The target is a DUF5655 domain-containing protein from unclassified Candidatus Peregrinibacteria.

Target sequence: MILICRSILKKELNPLKDYFSMEVVIESILKAQKGLGEEIKGSPMKNSKLVKVYLTGKRCAVRVVHLLLVNKNHWIPLVLRLKKDKQVGENISIHNPAFKKLLEKNIDLVLEDLKNGDYKSLSLL

Starting nanobody, numbered sequentially along its chain: QVQLQESGGGLVQAGGSLRLSCAVSGITYSYYLMYWYRQAPGKQRELVAIIRNDGNTKYADSAKGRFTISRDNTKNTVYLQMDNLKPEDTAVYYCNAYYDLQNYWGQGTQVTVSS

Predicted complex (target, then binder):
């Protein structure tokens, strides 16, 4: 299951709509499920993981970070950036202060959206 | 295992101040959202204030300029400073934590503002 939070749609997906579609989001999750993603430290809750995925497309390289709720296999996009983004896209690491600040902000927004039911669900497979 | 304990309610005259506290215990992660709600007799529970993990806050219109929410993550405690209190602020005040995808509620603390 993919959960598209309203805050993530507004702040992450829509500004990059020429590069990010639902197919790109789905592809990144499928890649992560095949073990081609990398776990990041700093997961916000029990039984969850932060997973980053690099995609190389025909237009540009993109970076996606998902929150995985392990018990239900629910994938929640958190951060979507072009590699060309100098502050975040070239360094997706908790040691990058710009990325860390963005990640913490987006986790808070996702938690609020989840609490309020302010998201759309998409099936995988 | 997660428990919220409110304190600081009571009786105060209009124009007075109270400071509510909500202590959170039984958590192992630092990520939780904290809310203050209130419920007057015969009314629906209403949001008063929100504080996020980064310290960002939001207030209901009825609370803006008079109430201040804050948190001390080293003590896992959230505060609601209520100034310039009015009789219409009379309610049971509840803290709410959203933690590990679940809502936890305190027992509530009564605030009574006399005219």
């Amino acid at each position: 299951m993919i959960l598209i939070c309203r805050s993530i749609l507004k702040k992450e997906l829509n500004p990059l709509k020429d590069y990010f579609s639902m197919e790109v989001v789905i592809e990144s999750i499928l890649k992560a499920q095949k073990g081609l993603g990398e776990e990041i430290k700093g997961s916000p809750m029990k039984n969850s993981k932060l997973v980053k995925v690099y995609l190389t497309g025909k237009r540009c390289a993109v970076r996606v970070v998902h929150l995985l709720l392990v018990n239900k296999n629910h994938w929640i996009p958190l951060v979507l950036r072009l590699k060309k983004d100098k502050q975040v896209g070239e360094n997706i690491s908790i040691h990058n202060p710009a990325f860390k600040k963005l990640l913490e902000k987006n986790i808070d927004l996702v938690l609020e959206d989840l609490k309020n039911g302010d998201y759309k669900s998409l099936s995988l497979l | 295992q997660v428990q919220l304990q409110e304190s600081g309610g009571g009786l105060v005259q209009a124009g007075g101040s109270l400071r509510l506290s909500c202590a959170v215990s039984g958590i192992t992660y630092s990520y939780y959202l904290m809310y203050w709600y209130r419920q007057a007799p015969g009314k629906q529970r209403e949001l008063v204030a929100i504080i996020r993990n980064d310290g960002n806050t939001k207030y209901a219109d009825s609370a803006k300029g008079r109430f201040t929410i804050s948190r001390d993550n080293t003590k896992n405690t959230v505060y609601l400073q209520m100034d310039n209190l009015k009789p219409e602020d009379t309610a049971v005040y509840y803290c709410n934590a959203y933690y590990d995808l679940q809502n936890y509620w305190g027992q509530g603390t009564q605030v009574t503002v006399s005219s």

Every structure and binding effect described here is a computational prediction, not a measurement.

## Variant 1

The starting nanobody is the first template, the design to which substitutions are applied. Its Leu33, in CDR1, rests against Asp108, Leu111 and Glu112 on a target helix. In the model, does Leu33 to Tyr tighten or loosen the complex?

Result: It loosens the modelled complex greatly, leaving no reliable pose. A bulky aromatic ring probably does not fit where leucine meets the helix. The template stays the same unless a variant improves on it.

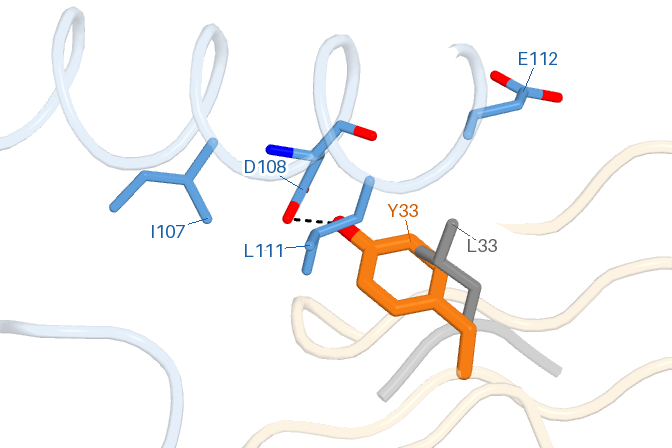
Leu33 to Tyr, with the old side chain gray, the new one orange, and target Asp108, Leu111 and Glu112 blue. Only one of the repeated predictions is pictured each time, with dashes for its possible hydrogen bonds; only those that persist from model to model count as bonds in the text.

## Variant 2

Binder Tyr31 touches target Pro44, Glu104 and Ile107, while binder Tyr35 lies against target Lys115. Consider Tyr31 to Phe with Tyr35 to Phe. Does the pair raise, lower or preserve predicted binding?

Result: It roughly preserves it, and is not adopted. Both phenylalanines keep the tyrosines' contacts, suggesting that the hydroxyl groups contribute little.

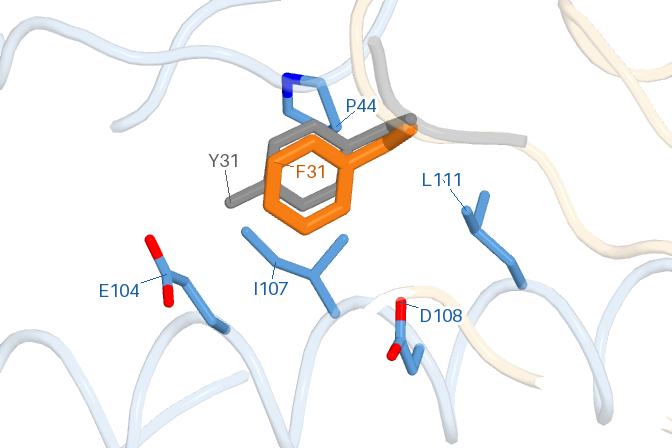
Tyr31 to Phe beside target Pro44, Glu104 and Ile107.

## Variant 3

Tyr31 to Pro removes the aromatic ring that meets target Pro44, Glu104 and Ile107. Is binding expected to be compromised?

Result: Yes, predicted binding is severely compromised, and the nanobody cannot be placed with confidence. Proline likely covers too little of this surface and may also distort CDR1.

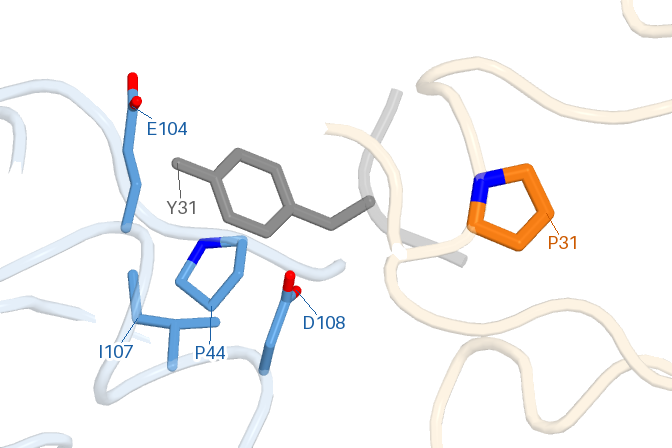
Tyr31 to Pro, overlaid on the template's pose, near target Pro44, Glu104 and Ile107.

## Variant 4

Binder Tyr29 lies along the target loop at Pro44, Met45 and Lys46. Arg52, in CDR2, touches target Asp108 and forms a salt bridge with Glu112. Should Tyr29 to Ile with Arg52 to Gly count as a predicted gain of binding?

Result: No, the predicted loss is large, and no dependable pose emerges. Losing the ring, the salt bridge or both could be responsible.

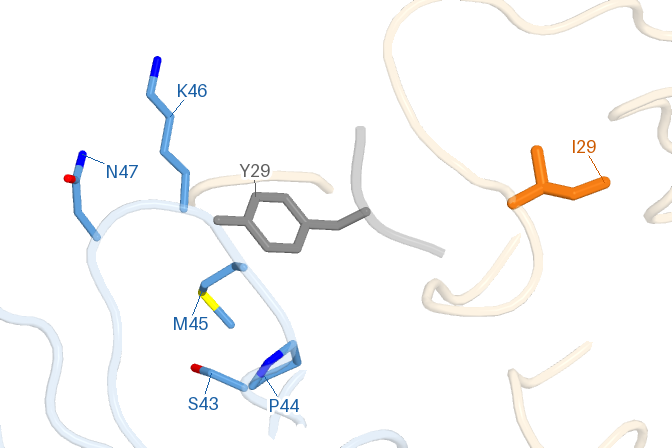
Tyr29 to Ile, overlaid on the template's pose, beside target Pro44, Met45 and Lys46.

## Variant 5

Binder Asn56 only grazes target Lys105, whereas Leu101, in CDR3, nestles against target Met45 and Leu69. Does Asn56 to Tyr with Leu101 to Asn tighten or loosen the modelled complex?

Result: It loosens it sharply, and the binder's position becomes uncertain. A polar amide facing two hydrophobic residues is a plausible cause, though the new tyrosine cannot be ruled out.

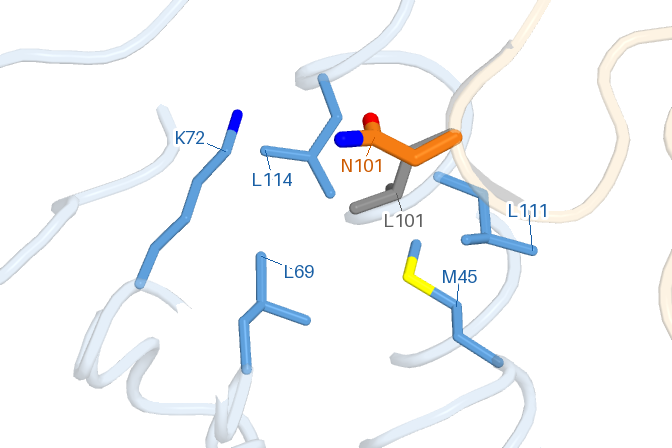
Leu101 to Asn near target Met45 and Leu69.

## Variant 6

Consider Tyr31 to Trp, which enlarges the ring touching target Pro44, Glu104 and Ile107. Does it raise, lower or preserve predicted binding?

Result: It raises it, and Trp31 enters the template. Tryptophan keeps those contacts and adds a hydrogen bond to target Asp108. Its broad ring and NH donor appear to suit this partly hydrophobic, partly acidic site. The gain comes even though binder Tyr29 loses touch with target Pro44, and binder Asp100 loses its hydrogen bond to the backbone of target Lys46.

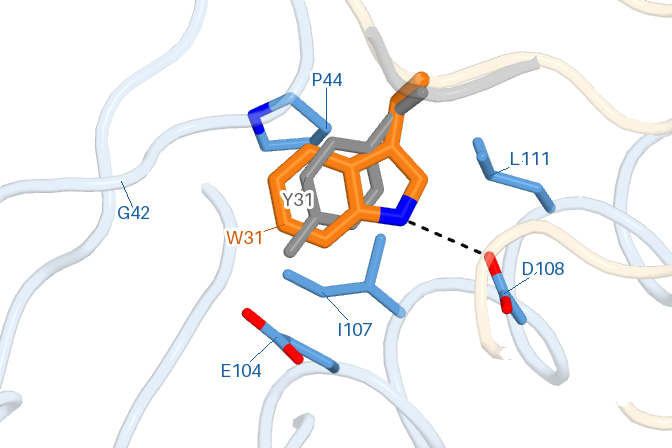
Tyr31 to Trp among target Pro44, Glu104, Ile107 and Asp108.

## Variant 7

Binder Arg52 leans on target Asp108 and pairs its charge with Glu112. Does Arg52 to His compromise predicted binding?

Result: It doesn't; it strengthens it, and His52 is carried forward. Histidine still touches Asp108 and hydrogen-bonds to Glu112, while binder Lys58 gains a salt bridge to that glutamate. The shorter side chain may let two binder residues share one acidic partner.

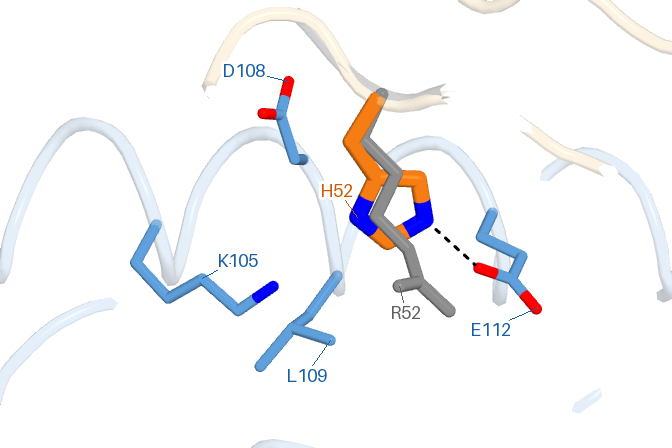
Arg52 to His beside target Asp108 and Glu112.

## Variant 8

Binder Trp31 covers target Pro44, Glu104 and Ile107 and hydrogen-bonds to Asp108. Binder His52 contacts Asp108 and Glu112. Should Trp31 to Tyr with His52 to Asn be considered a gain-of-binding variant in the model?

Result: No, predicted binding falls steeply, with no trustworthy pose. Tyr31 supported a defined interface earlier, so suspicion falls on Asn52 or on the combination.

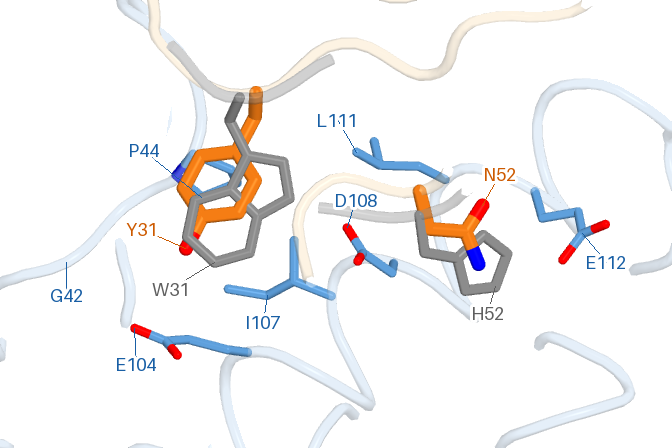
Trp31 to Tyr and His52 to Asn, with target Pro44, Ile107, Asp108 and Glu112.

## Variant 9

Binder Asn53 hydrogen-bonds to target Asp108 through both backbone and side chain. Tyr98, in CDR3, sits against target Leu111, Leu114 and Lys115. Does Asn53 to Gly with Tyr98 to Leu tighten or loosen the computed complex?

Result: It loosens it greatly, and the model settles on no convincing arrangement. Glycine may make CDR2 too flexible, or leucine may cover the helix less well than a ring.

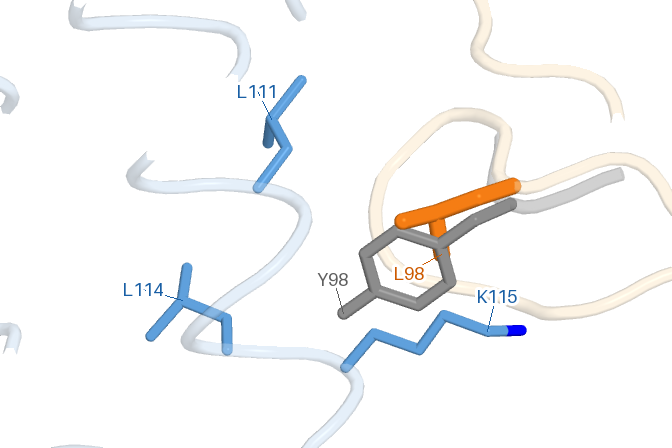
Tyr98 to Leu beside target Leu111, Leu114 and Lys115.

## Variant 10

Binder Asn53 hydrogen-bonds to target Asp108, and binder Asp100 just brushes target Met45 and Lys46. Consider Asn53 to Arg with Asp100 to Asn. Does the pair raise, lower or preserve predicted binding?

Result: It raises it, and both substitutions join the template. Arg53 keeps only the backbone bond to Asp108, Asn100 hydrogen-bonds to the backbone of Lys46, and binder Trp31 now reaches target Leu111. The restored loop contact and a more positive charge near the acidic helix could each help, but their shares are unknown.

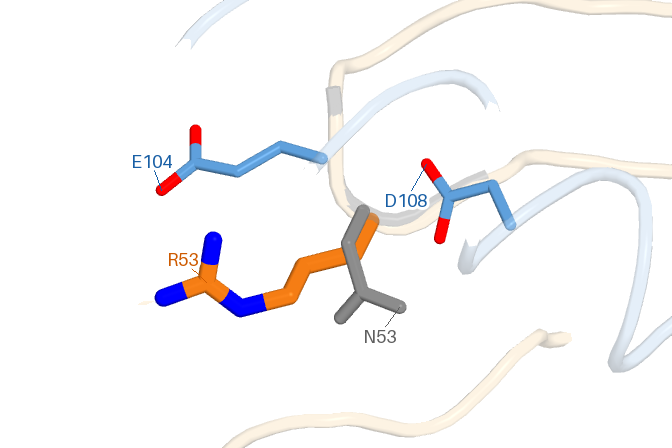
Asn53 to Arg near target Glu104 and Asp108.

## Variant 11

Binder His52 engages target Asp108 and Glu112, while binder Tyr98 covers target Leu111, Leu114 and Lys115. Does His52 to Arg with Tyr98 to Trp compromise binding in the model?

Result: Yes, predicted binding is badly compromised. Arg52 forms a salt bridge with Glu112, and Trp98 adds a hydrogen bond to the backbone of Leu111. However, target Asp108 loses its hydrogen bond from binder Trp31, which now merely touches it, and its contact with binder Leu33. These indirect losses may outweigh the new bonds.

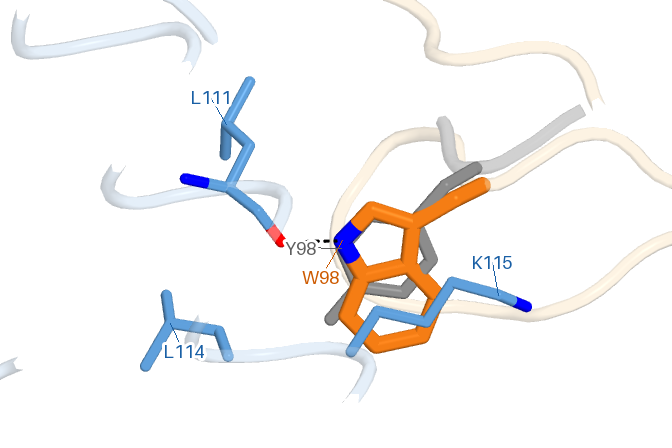
Tyr98 to Trp with target Leu111, Leu114 and Lys115.

## Variant 12

Binder Leu33 contacts target Asp108, Leu111 and Glu112, and binder Tyr35 contacts target Lys115. Should Leu33 to Lys with Tyr35 to Lys be expected to gain binding?

Result: No, it loses heavily in the prediction, and its placement is unresolved. Despite the nearby acids, Lys33 may bury a charge against Leu111, while Lys35 may repel Lys115.

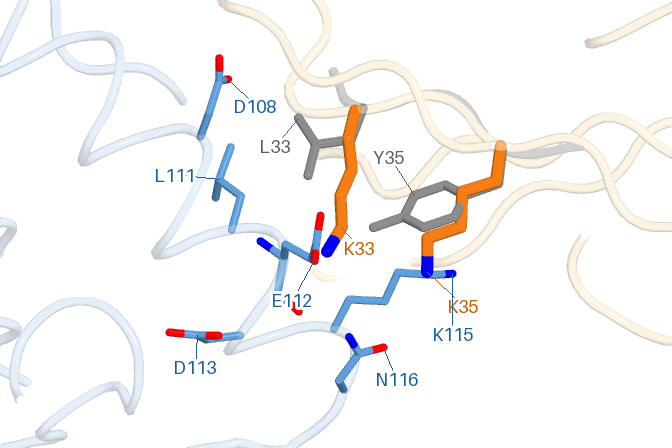
Leu33 to Lys and Tyr35 to Lys, overlaid on the template's pose, with target Asp108, Leu111, Glu112 and Lys115.

## Variant 13

His52 to Gly removes the side chain that touches target Asp108 and hydrogen-bonds to Glu112. Does it tighten or loosen the modelled complex?

Result: It loosens it. Glycine scarcely reaches Asp108 and makes no bond to Glu112. Histidine's advantage over arginine therefore seems to involve its own contacts as well as its smaller size.

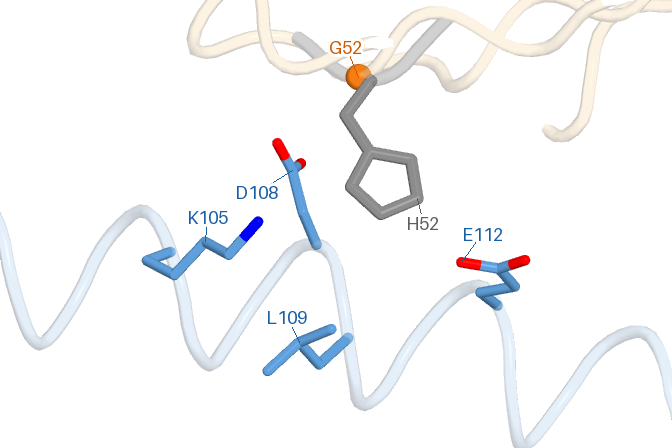
His52 to Gly beside target Asp108 and Glu112.

## Variant 14

Binder Asn100 hydrogen-bonds to the backbone of target Lys46. Consider Asn100 to Val. Does it raise, lower or preserve predicted binding?

Result: It lowers it. Valine rests on target Met45, but its side chain cannot hydrogen-bond, and the hydrophobic contact apparently does not make up the difference.

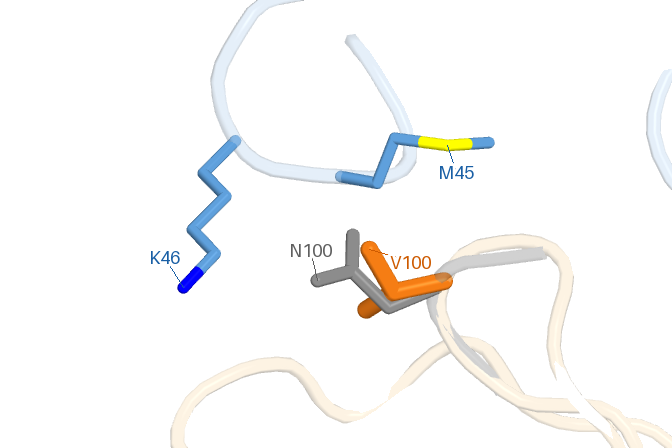
Asn100 to Val near target Met45 and Lys46.

## Variant 15

Tyr98 to Trp, now alone, enlarges the ring against target Leu111, Leu114 and Lys115. Does it compromise predicted binding?

Result: No, predicted binding is about the same, and the template keeps Tyr98. Tryptophan retains those contacts and hydrogen-bonds to the backbone of Leu111, with no evident benefit. The loss in variant 11 thus probably stems from Arg52, alone or combined with Trp98.

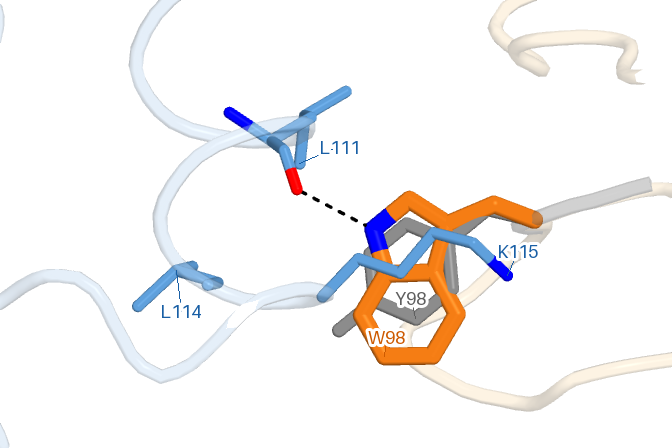
Tyr98 to Trp beside target Leu111, Leu114 and Lys115.

## Variant 16

Binder Arg53 and Asp54 both hydrogen-bond to target Asp108 through their backbones. Asp54 also forms a salt bridge with target Lys105, but sits close to the like charge of Asp108. Is Arg53 to Lys with Asp54 to Lys a predicted gain-of-binding variant?

Result: Yes, it gains predicted binding and becomes the template. The backbone bonds persist, and Lys54 lies against target Glu104, forming a salt bridge in place of the one to Lys105. Binder Trp31 and Lys58 add close contacts with Asp108 and Glu112, respectively. Relief of charge repulsion at position 54 is a likely reason, although Lys53 may contribute.

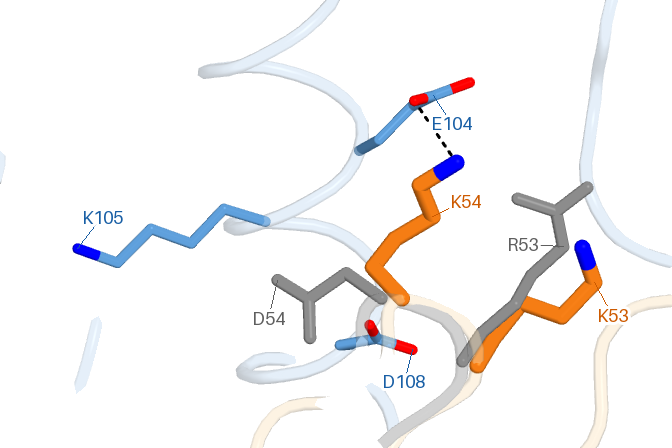
Arg53 to Lys and Asp54 to Lys, with target Glu104, Lys105 and Asp108.

## Variant 17

The ring of binder Tyr35 lies against target Lys115. In the model, does Tyr35 to Pro tighten or loosen the complex?

Result: It loosens the modelled complex drastically, leaving no credible pose. Proline removes the aromatic surface and a backbone NH, so it may disturb both the contact and the nanobody's local fold.

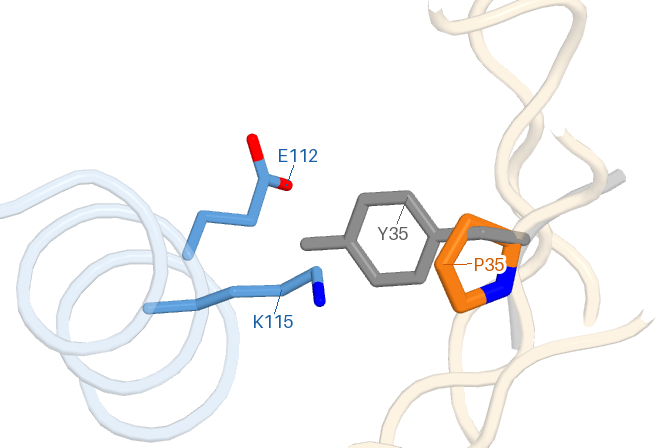
Tyr35 to Pro near target Glu112 and Lys115.

## What the predictions favor

The best design is variant 16, which carries Tyr31 to Trp, Arg52 to His, Asn53 to Lys, Asp54 to Lys and Asp100 to Asn. It is predicted to bind far better than the starting nanobody, with a confidently modelled interface.

Final sequence: QVQLQESGGGLVQAGGSLRLSCAVSGITYSWYLMYWYRQAPGKQRELVAIIHKKGNTKYADSAKGRFTISRDNTKNTVYLQMDNLKPEDTAVYYCNAYYNLQNYWGQGTQVTVSS

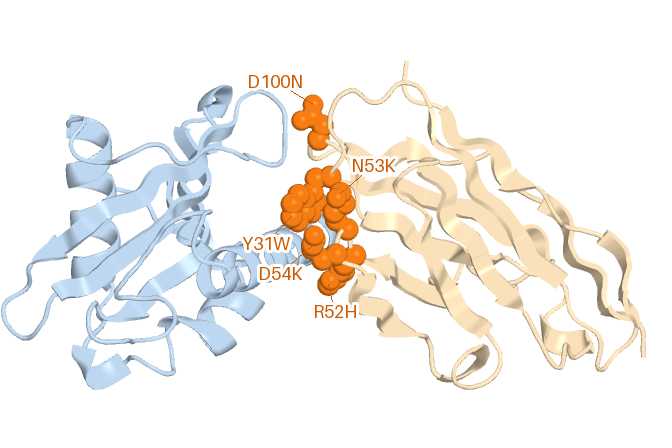
The whole final complex, with the target pale blue, the binder pale orange and the side chains that differ from the start as orange spheres.

The predictions favor a binder that follows the target helix from Glu104 to Lys115 and also reaches the loop from Pro44 to Lys46. They favor aromatic side chains at binder positions 31, 35 and 98: tryptophan at 31, tyrosine or phenylalanine at 35, and tyrosine or tryptophan at 98. At 33, leucine fares far better than the bulkier tyrosine.

Facing the target's acidic Glu104, Asp108 and Glu112, the preferred CDR2 combines His52 with lysines at 53, 54 and 58, and keeps its backbone bonds to Asp108. At the target loop, hydrogen-bonding asparagine suits binder position 100 better than valine. Binder Tyr29 and Leu101 look worth keeping, though neither is changed alone. Binder Asn96 and Asn103 hydrogen-bond to target Lys115 but remain untested.

The predictions disfavor proline at 31 or 35, paired lysines at 33 and 35, and glycine or a return to arginine at 52.